# Side-chain requirements of a nanobody against ClpS

The chosen site on the ATP-dependent Clp protease adapter protein ClpS posed a problem of mixed chemistry. Its helices and loops placed nonpolar side chains close to carboxylates and exposed backbone groups, so a binder had to cover greasy surface without leaving polar atoms buried and unpaired.

Target sequence: MNNDVEFAQDLDVKIDELIDQKITEPSKYKVIFFNDDATPMDWVIEVLVGIFKHSAESAEKVMVQIHTEGSGTVGIYTYEVAEQKAVEATTASRERGYPLQIKVEEE

Starting nanobody sequence: QLQLVESGGGLVQAGGSMRLSCAASGFTRNYDIGWHRQAPGKQRELVAKILLDDTDYDDSVKGRFTISRDNTKNTVYLQMNSLKVEDTAVYYCAASRSFGPNRYSYWGQGTQVTVSS

Computed backbone of the complex, before any changes:
């Protein structure tokens, strides 16, 4: 048995592991906004468009839902992406003095 | 400058109809705009509100009053049908910037509605 055969078999195993990882759908996480009595509605729309990539129309609908129902899901992502977007939106809100509350929950 | 100006009030017979207008100069459609009323000796109460295309009403006026918005004229309307003497009040247009429970920070001067029997 030579090194070329052993290397080729080892690479095939690693490729199969990568394919299996890619085929396996990761858990999905909801990013949830909660209403409050201080965050401007225009700010919520700006965040939904800029960070969560909503269209203007979709951002308006989601904003009204959160305003009316108390909370709402603004996006569904893998854990790392959901956390990154939640942190970004929270940080941007606090920089402007807004108390917008954002949580990440498994779907 | 942000300004709310009500119009359309007056005297009307019970059972009649009236439409109030709120010119909402400088307000985007992302403000919650509400019609409130204050009858003599009573506290001011929210009657109807609109945010974008979403509307809500006090139970005492459901089925009789309709709030609507004309975005091209930046005007919010309150259509009042089947008016009752107890609807007599000063009607105010108000706006809220806040995302959440209604806290109306901008107010018009009001328009008198008097319903006679």
């Amino acid at each position: 048995m030579n090194n070329d055969v052993e290397f080729a078999q080892d690479l095939d195993v690693k490729i199969d592991e990568l394919i299996d990882q890619k085929i396996t759908e990761p858990s999905k996480y909801k990013v949830i906004f909660f209403n409050d009595d201080a965050t401007p509605m225009d700010w919520v729309i700006e965040v939904l468009v800029g960070i969560f990539k909503h269209s203007a129309e979709s951002a308006e609908k989601v904003m009204v839902q959160i305003h009316t129902e108390g909370s709402g899901t603004v996006g569904i992502y893998t854990y790392e992406v959901a956390e990154q977007k939640a942190v970004e939106a929270t940080t941007a809100s606090r920089e402007r003095g807004y108390p917008l509350q954002i949580k990440v929950e498994e779907e | 400058q942000l300004q709310l100006v009500e119009s359309g009030g007056g005297l009307v017979q019970a059972g009649g109809s009236m439409r109030l207008s709120c010119a909402a100069s400088g307000f985007t459609r992302n403000y919650d705009i509400g019609w409130h009323r204050q009858a003599p000796g009573k506290q001011r109460e929210l009657v109807a509100k609109i945010l974008l295309d979403d509307t809500d009403y006090d139970d005492s006026v459901k089925g009789r009053f309709t709030i609507s918005r004309d975005n091209t004229k930046n005007t919010v309307y309150l259509q009042m049908n089947s008016l009752k003497v107890e609807d007599t009040a000063v009607y105010y247009c108000a706006a809220s910037r806040s995302f959440g429970p209604n806290r109306y920070s901008y107010w018009g001067q009001g328009t008198q509605v008097t319903v006679s029997s």

Every structure and effect on binding reported here was computed, and none was measured. Each mutant was compared with its parent, the best design up to that point. Residues labelled "ClpS" or "target" belong to the target, and all others to the nanobody, whose binding loops are CDR1, CDR2 and CDR3.

## 1. L52→P

L52→P in CDR2 was predicted to weaken binding greatly and was discarded. The leucine had rested against helical ClpS residues E60 and V64, whereas the mutant could not be placed reliably. Proline probably removed this packing and may also have distorted the loop.

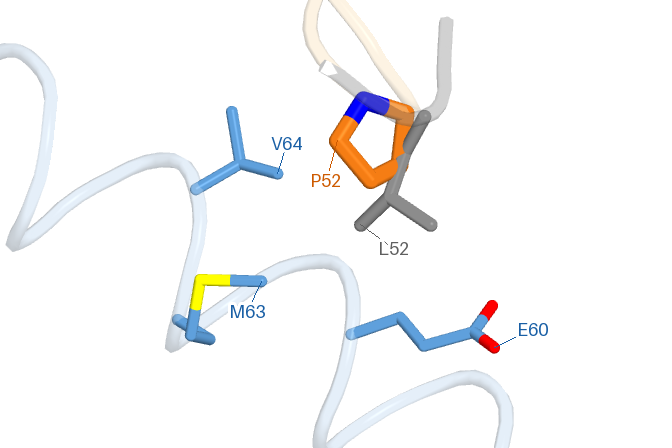
L52→P overlaid on the parent's pose, with the old side chain in gray, the new one in orange and target E60, M63 and V64 in blue. The close-ups each come from a single predicted structure, whose polar contacts are dashed; the discussion ignores those that don't recur across predictions.

## 2. S96→W

A large loss of predicted binding followed S96→W in CDR3, so serine stayed. It had only grazed target M41, and tryptophan left the complex without a dependable arrangement. The position probably lacked room for an indole ring, despite its minor contact with ClpS.

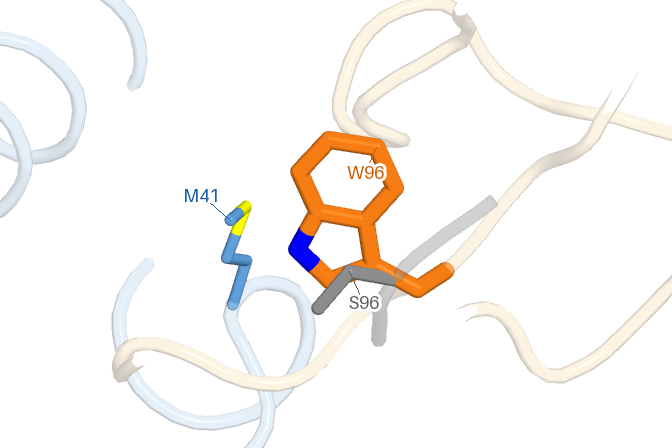
S96→W beside target M41.

## 3. T28→H

T28→H in CDR1 left predicted binding essentially unchanged and was not adopted. Histidine turned a marginal contact with target D42 into a hydrogen bond, which may have done little more than replace bonds to water.

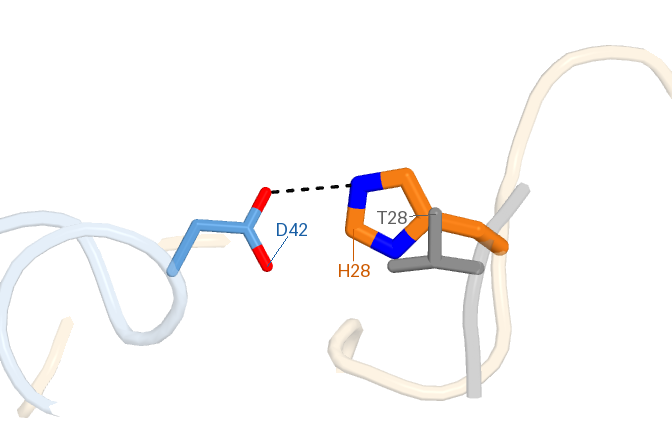
T28→H beside target D42.

## 4. D32→E

The CDR1 mutation D32→E was predicted to strengthen binding, and this mutant became the parent. Both acids hydrogen-bonded to target H67, but glutamate also lay against that residue. Its extra methylene plausibly allowed a closer fit, outweighing the loss of a main-chain hydrogen bond between F99 and target D36.

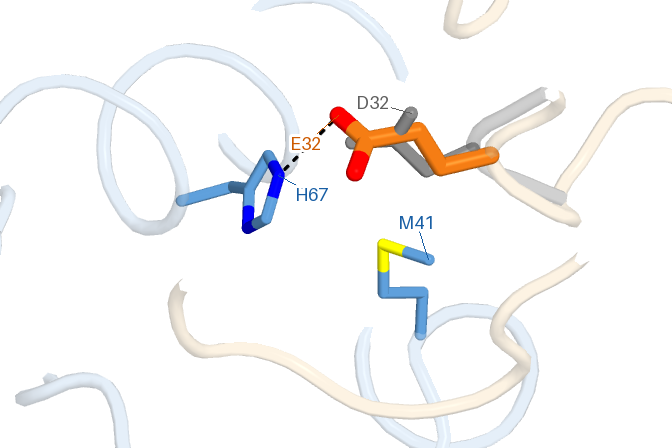
D32→E with target M41 and H67.

## 5. S98→G

S98→G in CDR3 weakened predicted binding and was dropped. Serine had leaned on target A38 and hydrogen-bonded to its backbone, while glycine merely brushed ClpS D37, T39, M41 and H67. Removing the side chain probably loosened the hold on the target loop and made CDR3 more flexible.

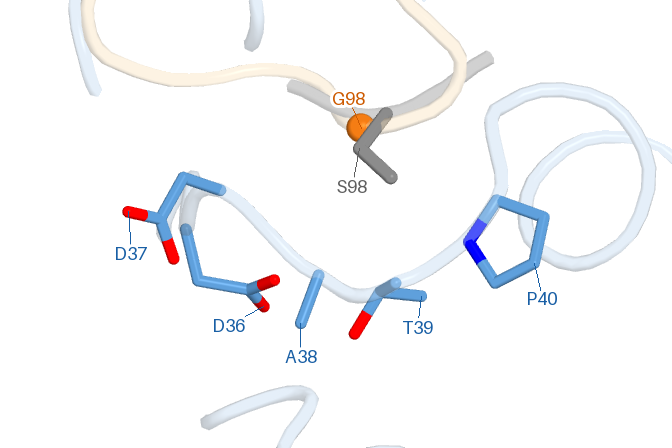
S98→G along the target loop from D36 to P40.

## 6. L51→S

Binding was predicted to weaken sharply with L51→S in CDR2, and the parent was retained. Leucine had covered a largely nonpolar patch formed by ClpS M41, M63, V64 and H67. The mutant had no well-defined binding mode, suggesting that serine was too small and polar for this surface.

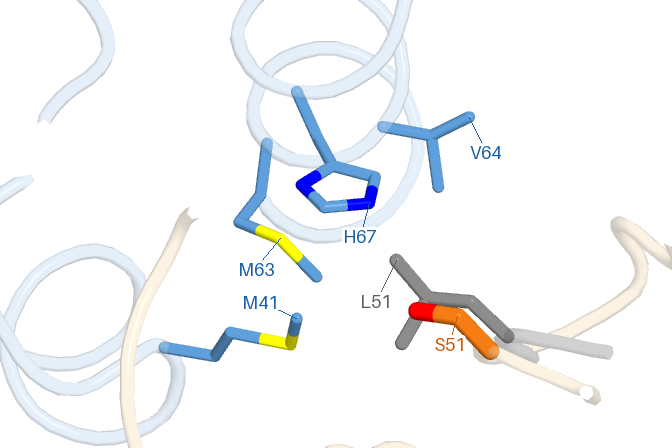
L51→S with target M41, M63, V64 and H67.

## 7. R97→L

R97→L in CDR3 was predicted to strengthen binding and was carried forward with E32. Leucine preserved the main-chain hydrogen bond to target M41 but gave up arginine's packing against target P40 and its hydrogen bond to target Y98.

Elsewhere, T28 gained a hydrogen bond to target D42, R29 settled against target E60, and F99 recovered its backbone bond to target D36. S98 and R103 lost their packing against ClpS A38 and D37, respectively. The benefit may have come from this wider adjustment, since leucine itself added no contact.

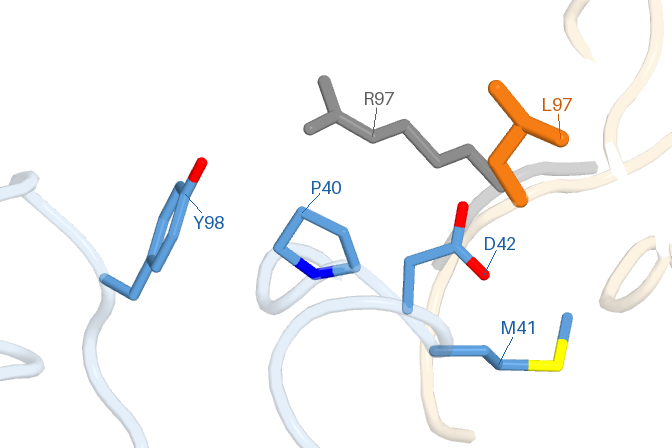
R97→L with target P40, M41, D42 and Y98.

## 8. T28→N

T28→N made no appreciable difference to predicted binding, so threonine remained. Asparagine kept the hydrogen bond to target D42 without the accompanying packing, and R103 gained a salt bridge to target D37. Position 28 appeared tolerant of different polar side chains.

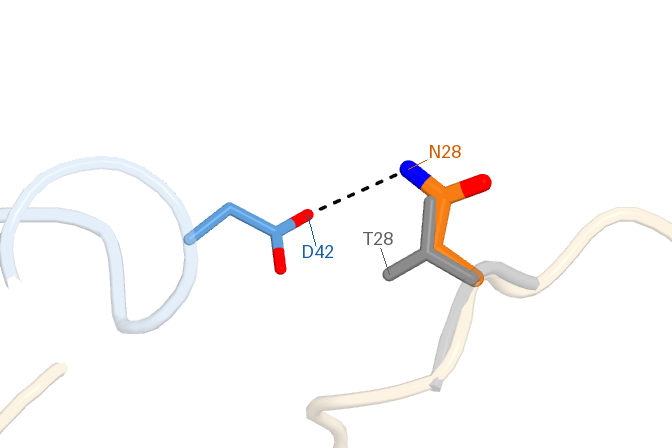
T28→N beside target D42.

## 9. R29→P

The CDR1 mutant R29→P was predicted to bind more weakly and was set aside. Arginine had lain along target E60 and formed a salt bridge with it, whereas proline only skimmed target D42. A new bond from the N30 backbone to target D42 apparently could not make up for the lost charge pair.

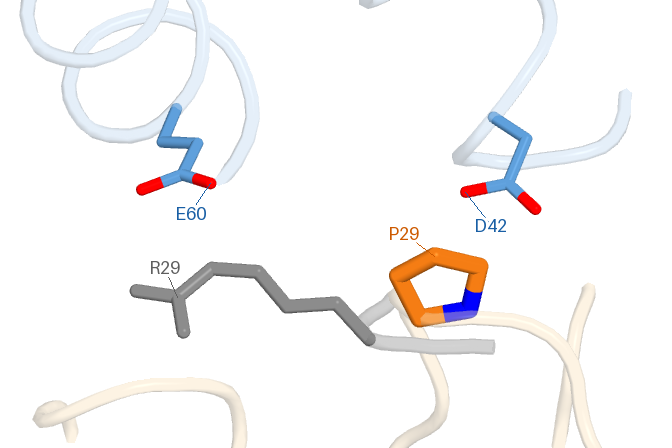
R29→P with target D42 and E60.

## 10. N30→L

N30→L in CDR1 was predicted to weaken binding severely and was rejected. Asparagine had hydrogen-bonded to target D42, but leucine found no lasting partner. Y31 gained contacts with ClpS M41 and D42, while T28 lost its bond to target D42, and R29 and L51 lost packing against ClpS E60 and M41, respectively. Removing the polar group seemed to have unsettled the surrounding interface.

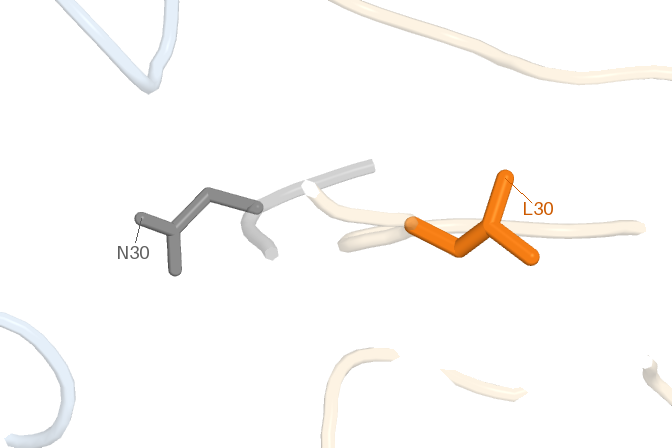
N30→L with the parent overlaid on the mutant's pose and no target residue near enough to draw.

## 11. R29→K

With R29→K, predicted binding held level, and the parent stood. Lysine maintained the salt bridge to target E60 without arginine's packing. Together with the proline result, this suggested that positive charge mattered more here than exact shape.

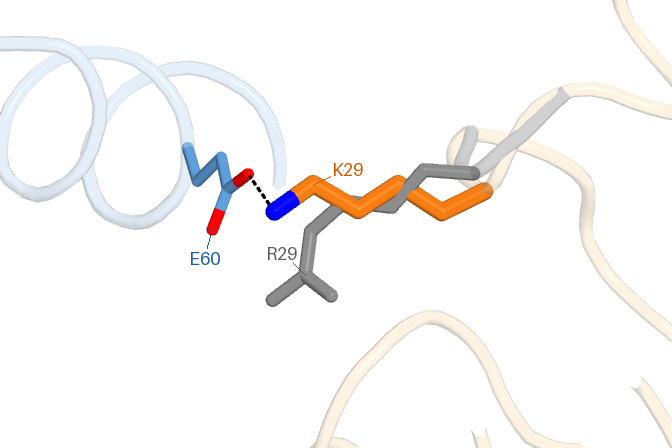
R29→K beside target E60.

## 12. S98→G

S98→G, now made in the parent carrying E32 and L97, was predicted to weaken binding greatly and was discarded. In this parent serine sat against target D37, and without it the nanobody's placement became uncertain. Glycine fared poorly whichever residue the serine had touched, consistent with a role for serine in shaping CDR3.

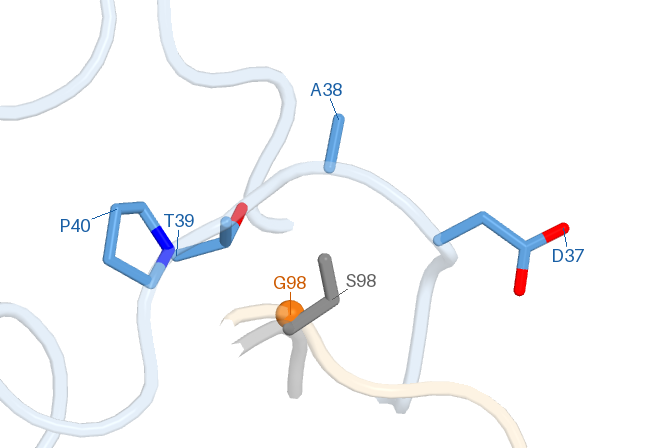
S98→G with target D37, A38, T39 and P40.

## 13. L51→R

L51→R caused a steep fall in predicted binding, so leucine was kept. Its contacts with ClpS M41, M63, V64 and H67 gave way to a complex that could not be modelled with confidence. A long, charged side chain apparently suited this patch no better than a short, polar one.

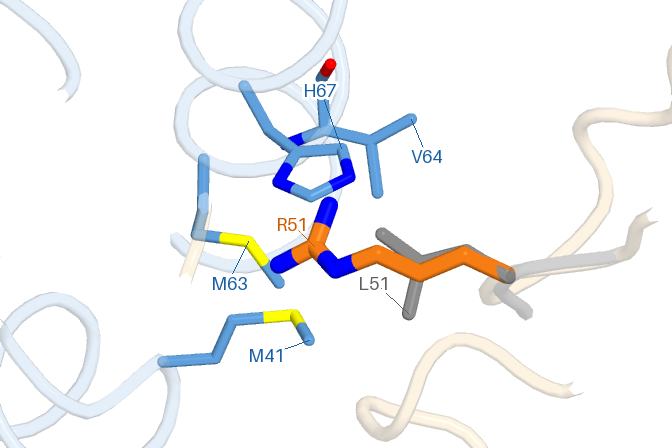
L51→R overlaid on the parent's pose, with target M41, M63, V64 and H67.

## 14. F99→L

F99→L in CDR3 was predicted to strengthen binding greatly and joined E32 and L97 in the parent. Phenylalanine had occupied a pocket lined by ClpS N35, T39, M41, V44, M63, I66, H67 and L100. Leucine packed against only ClpS N35, T39, V44 and I66, keeping the main-chain bond to target T39 but losing that to target D36. Its backbone also took over from G100 in bonding to target H67, and R103 came to rest against target D37.

The shorter contact list did not explain the gain. One possibility is that the smaller, branched side chain fitted the pocket with less strain.

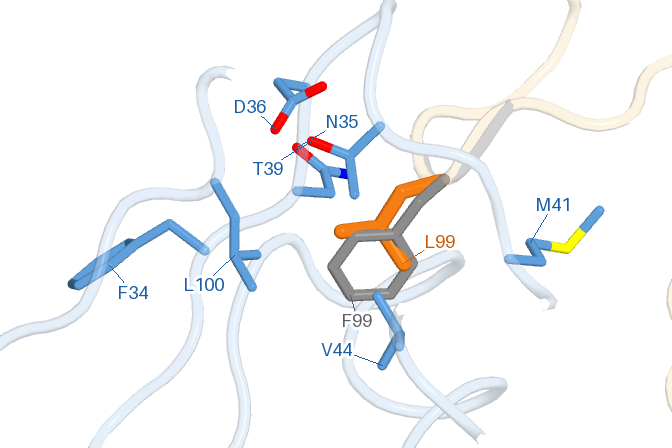
F99→L among target F34, N35, D36, T39, M41, V44 and L100.

## 15. N30→Y

N30→Y was predicted to be about neutral for binding and was not taken forward. Tyrosine exchanged the hydrogen bond to target D42 for one to target E60 and spread over ClpS M41, D42, I45 and E60. This added coverage may have been offset as R29 and L52 lost packing against ClpS E60 and V64, respectively.

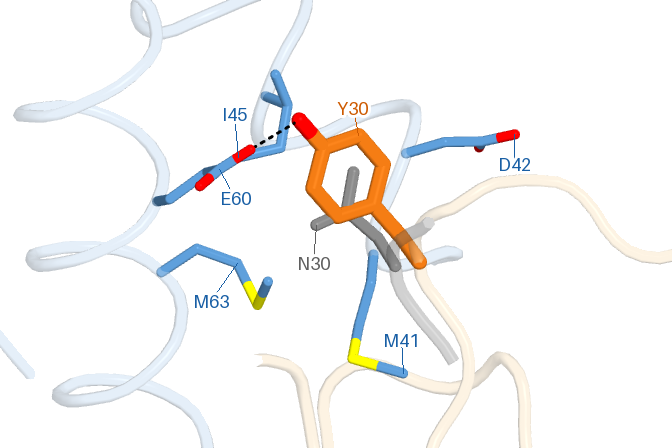
N30→Y with target M41, D42, I45, E60 and M63.

## 16. N30→H

Predicted binding scarcely moved with N30→H, and asparagine stayed. Histidine hydrogen-bonded to ClpS D42 and E60, and lay against target I45 and E60 in place of target M63. Unlike leucine, every tolerated residue at position 30 could donate a hydrogen bond to a nearby carboxylate, which was probably the essential feature.

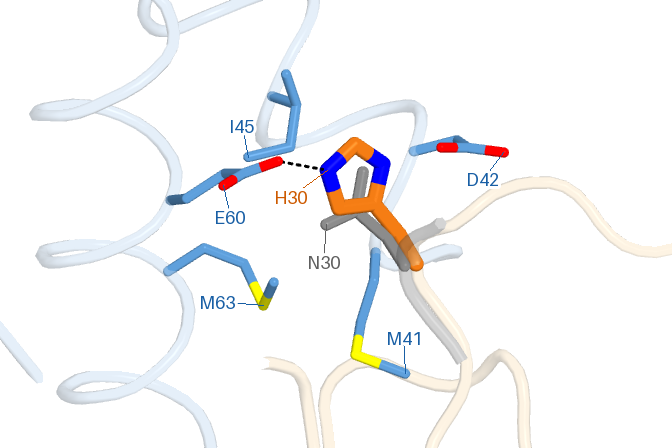
N30→H with target M41, D42, I45, E60 and M63.

## 17. D54→S

D54→S in CDR2 had no clear effect on predicted binding, leaving the parent in place. Aspartate had rested on target V64, while serine made only glancing contact with ClpS V64 and T68. Neither the charge nor the packing seemed to contribute much.

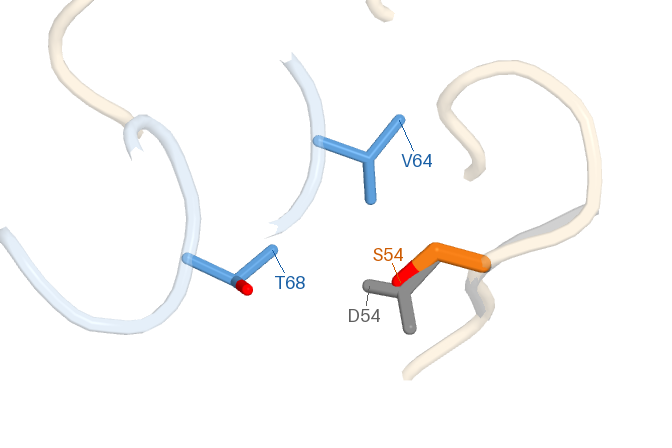
D54→S with target V64 and T68.

## 18. L99→H

L99→H was predicted to weaken binding by a wide margin and was rejected. Histidine retained the backbone bonds to ClpS T39 and H67, added hydrogen bonds to target D36 and packed against ClpS D36 and M41, but lost contact with target I66. S98 also gained packing against target A38. Burying a polar imidazole in a largely nonpolar pocket probably cost more than these interactions returned.

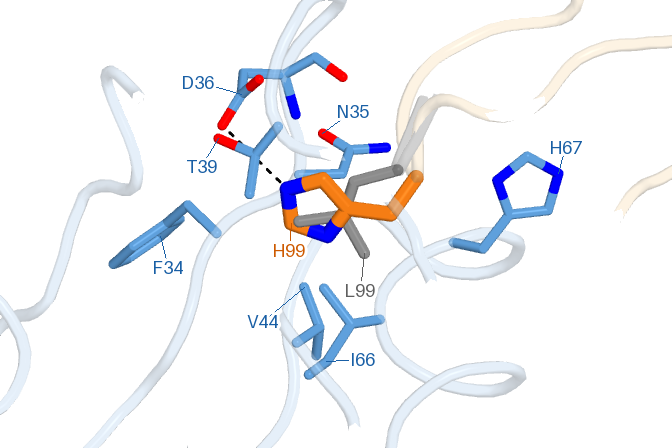
L99→H among target F34, N35, D36, T39, V44, I66 and H67.

## The resulting design

The best design was mutant 14, which combined D32→E, R97→L and F99→L. It was predicted to bind far more strongly than the starting nanobody, and its interface was modelled with confidence.

Final nanobody sequence: QLQLVESGGGLVQAGGSMRLSCAASGFTRNYEIGWHRQAPGKQRELVAKILLDDTDYDDSVKGRFTISRDNTKNTVYLQMNSLKVEDTAVYYCAASLSLGPNRYSYWGQGTQVTVSS

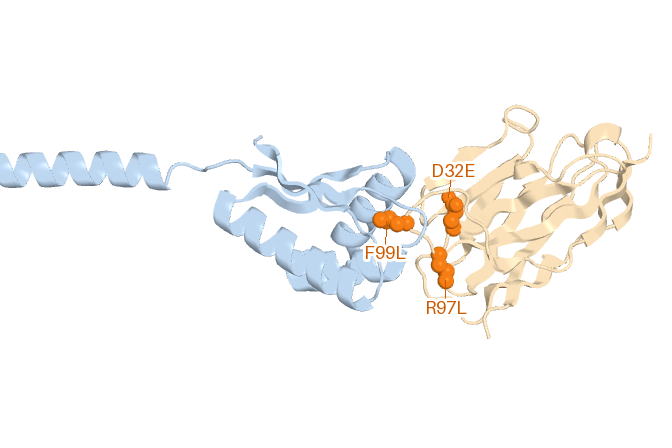
The final complex, with ClpS in pale blue, the nanobody in pale orange and side chains that differ from the start as orange spheres.

## What ClpS favored in a binder

The predictions favored nonpolar anchors surrounded by polar contacts. At position 99, facing ClpS V44 and I66, leucine was much preferred to phenylalanine or histidine. Leucine also suited position 51, over ClpS M41, M63, V64 and H67, with L52 alongside.

Around these anchors, the models favored glutamate at 32 for target H67, a positive charge at 29 for target E60, and a hydrogen-bond donor at 30 for target D42 or E60. The CDR3 backbone paired with ClpS D36, T39 and M41, and this loop did better with leucine than arginine at 97 and with serine than glycine at 98. Positions 28 and 54 accepted the polar replacements tried, without benefit.

The predictions argued against polar or charged side chains at the anchors, proline at 29 or 52, a purely nonpolar residue at 30, bulk at 96 and glycine at 98. Matching each side chain to the size and polarity of its surroundings appeared to matter more than adding contacts.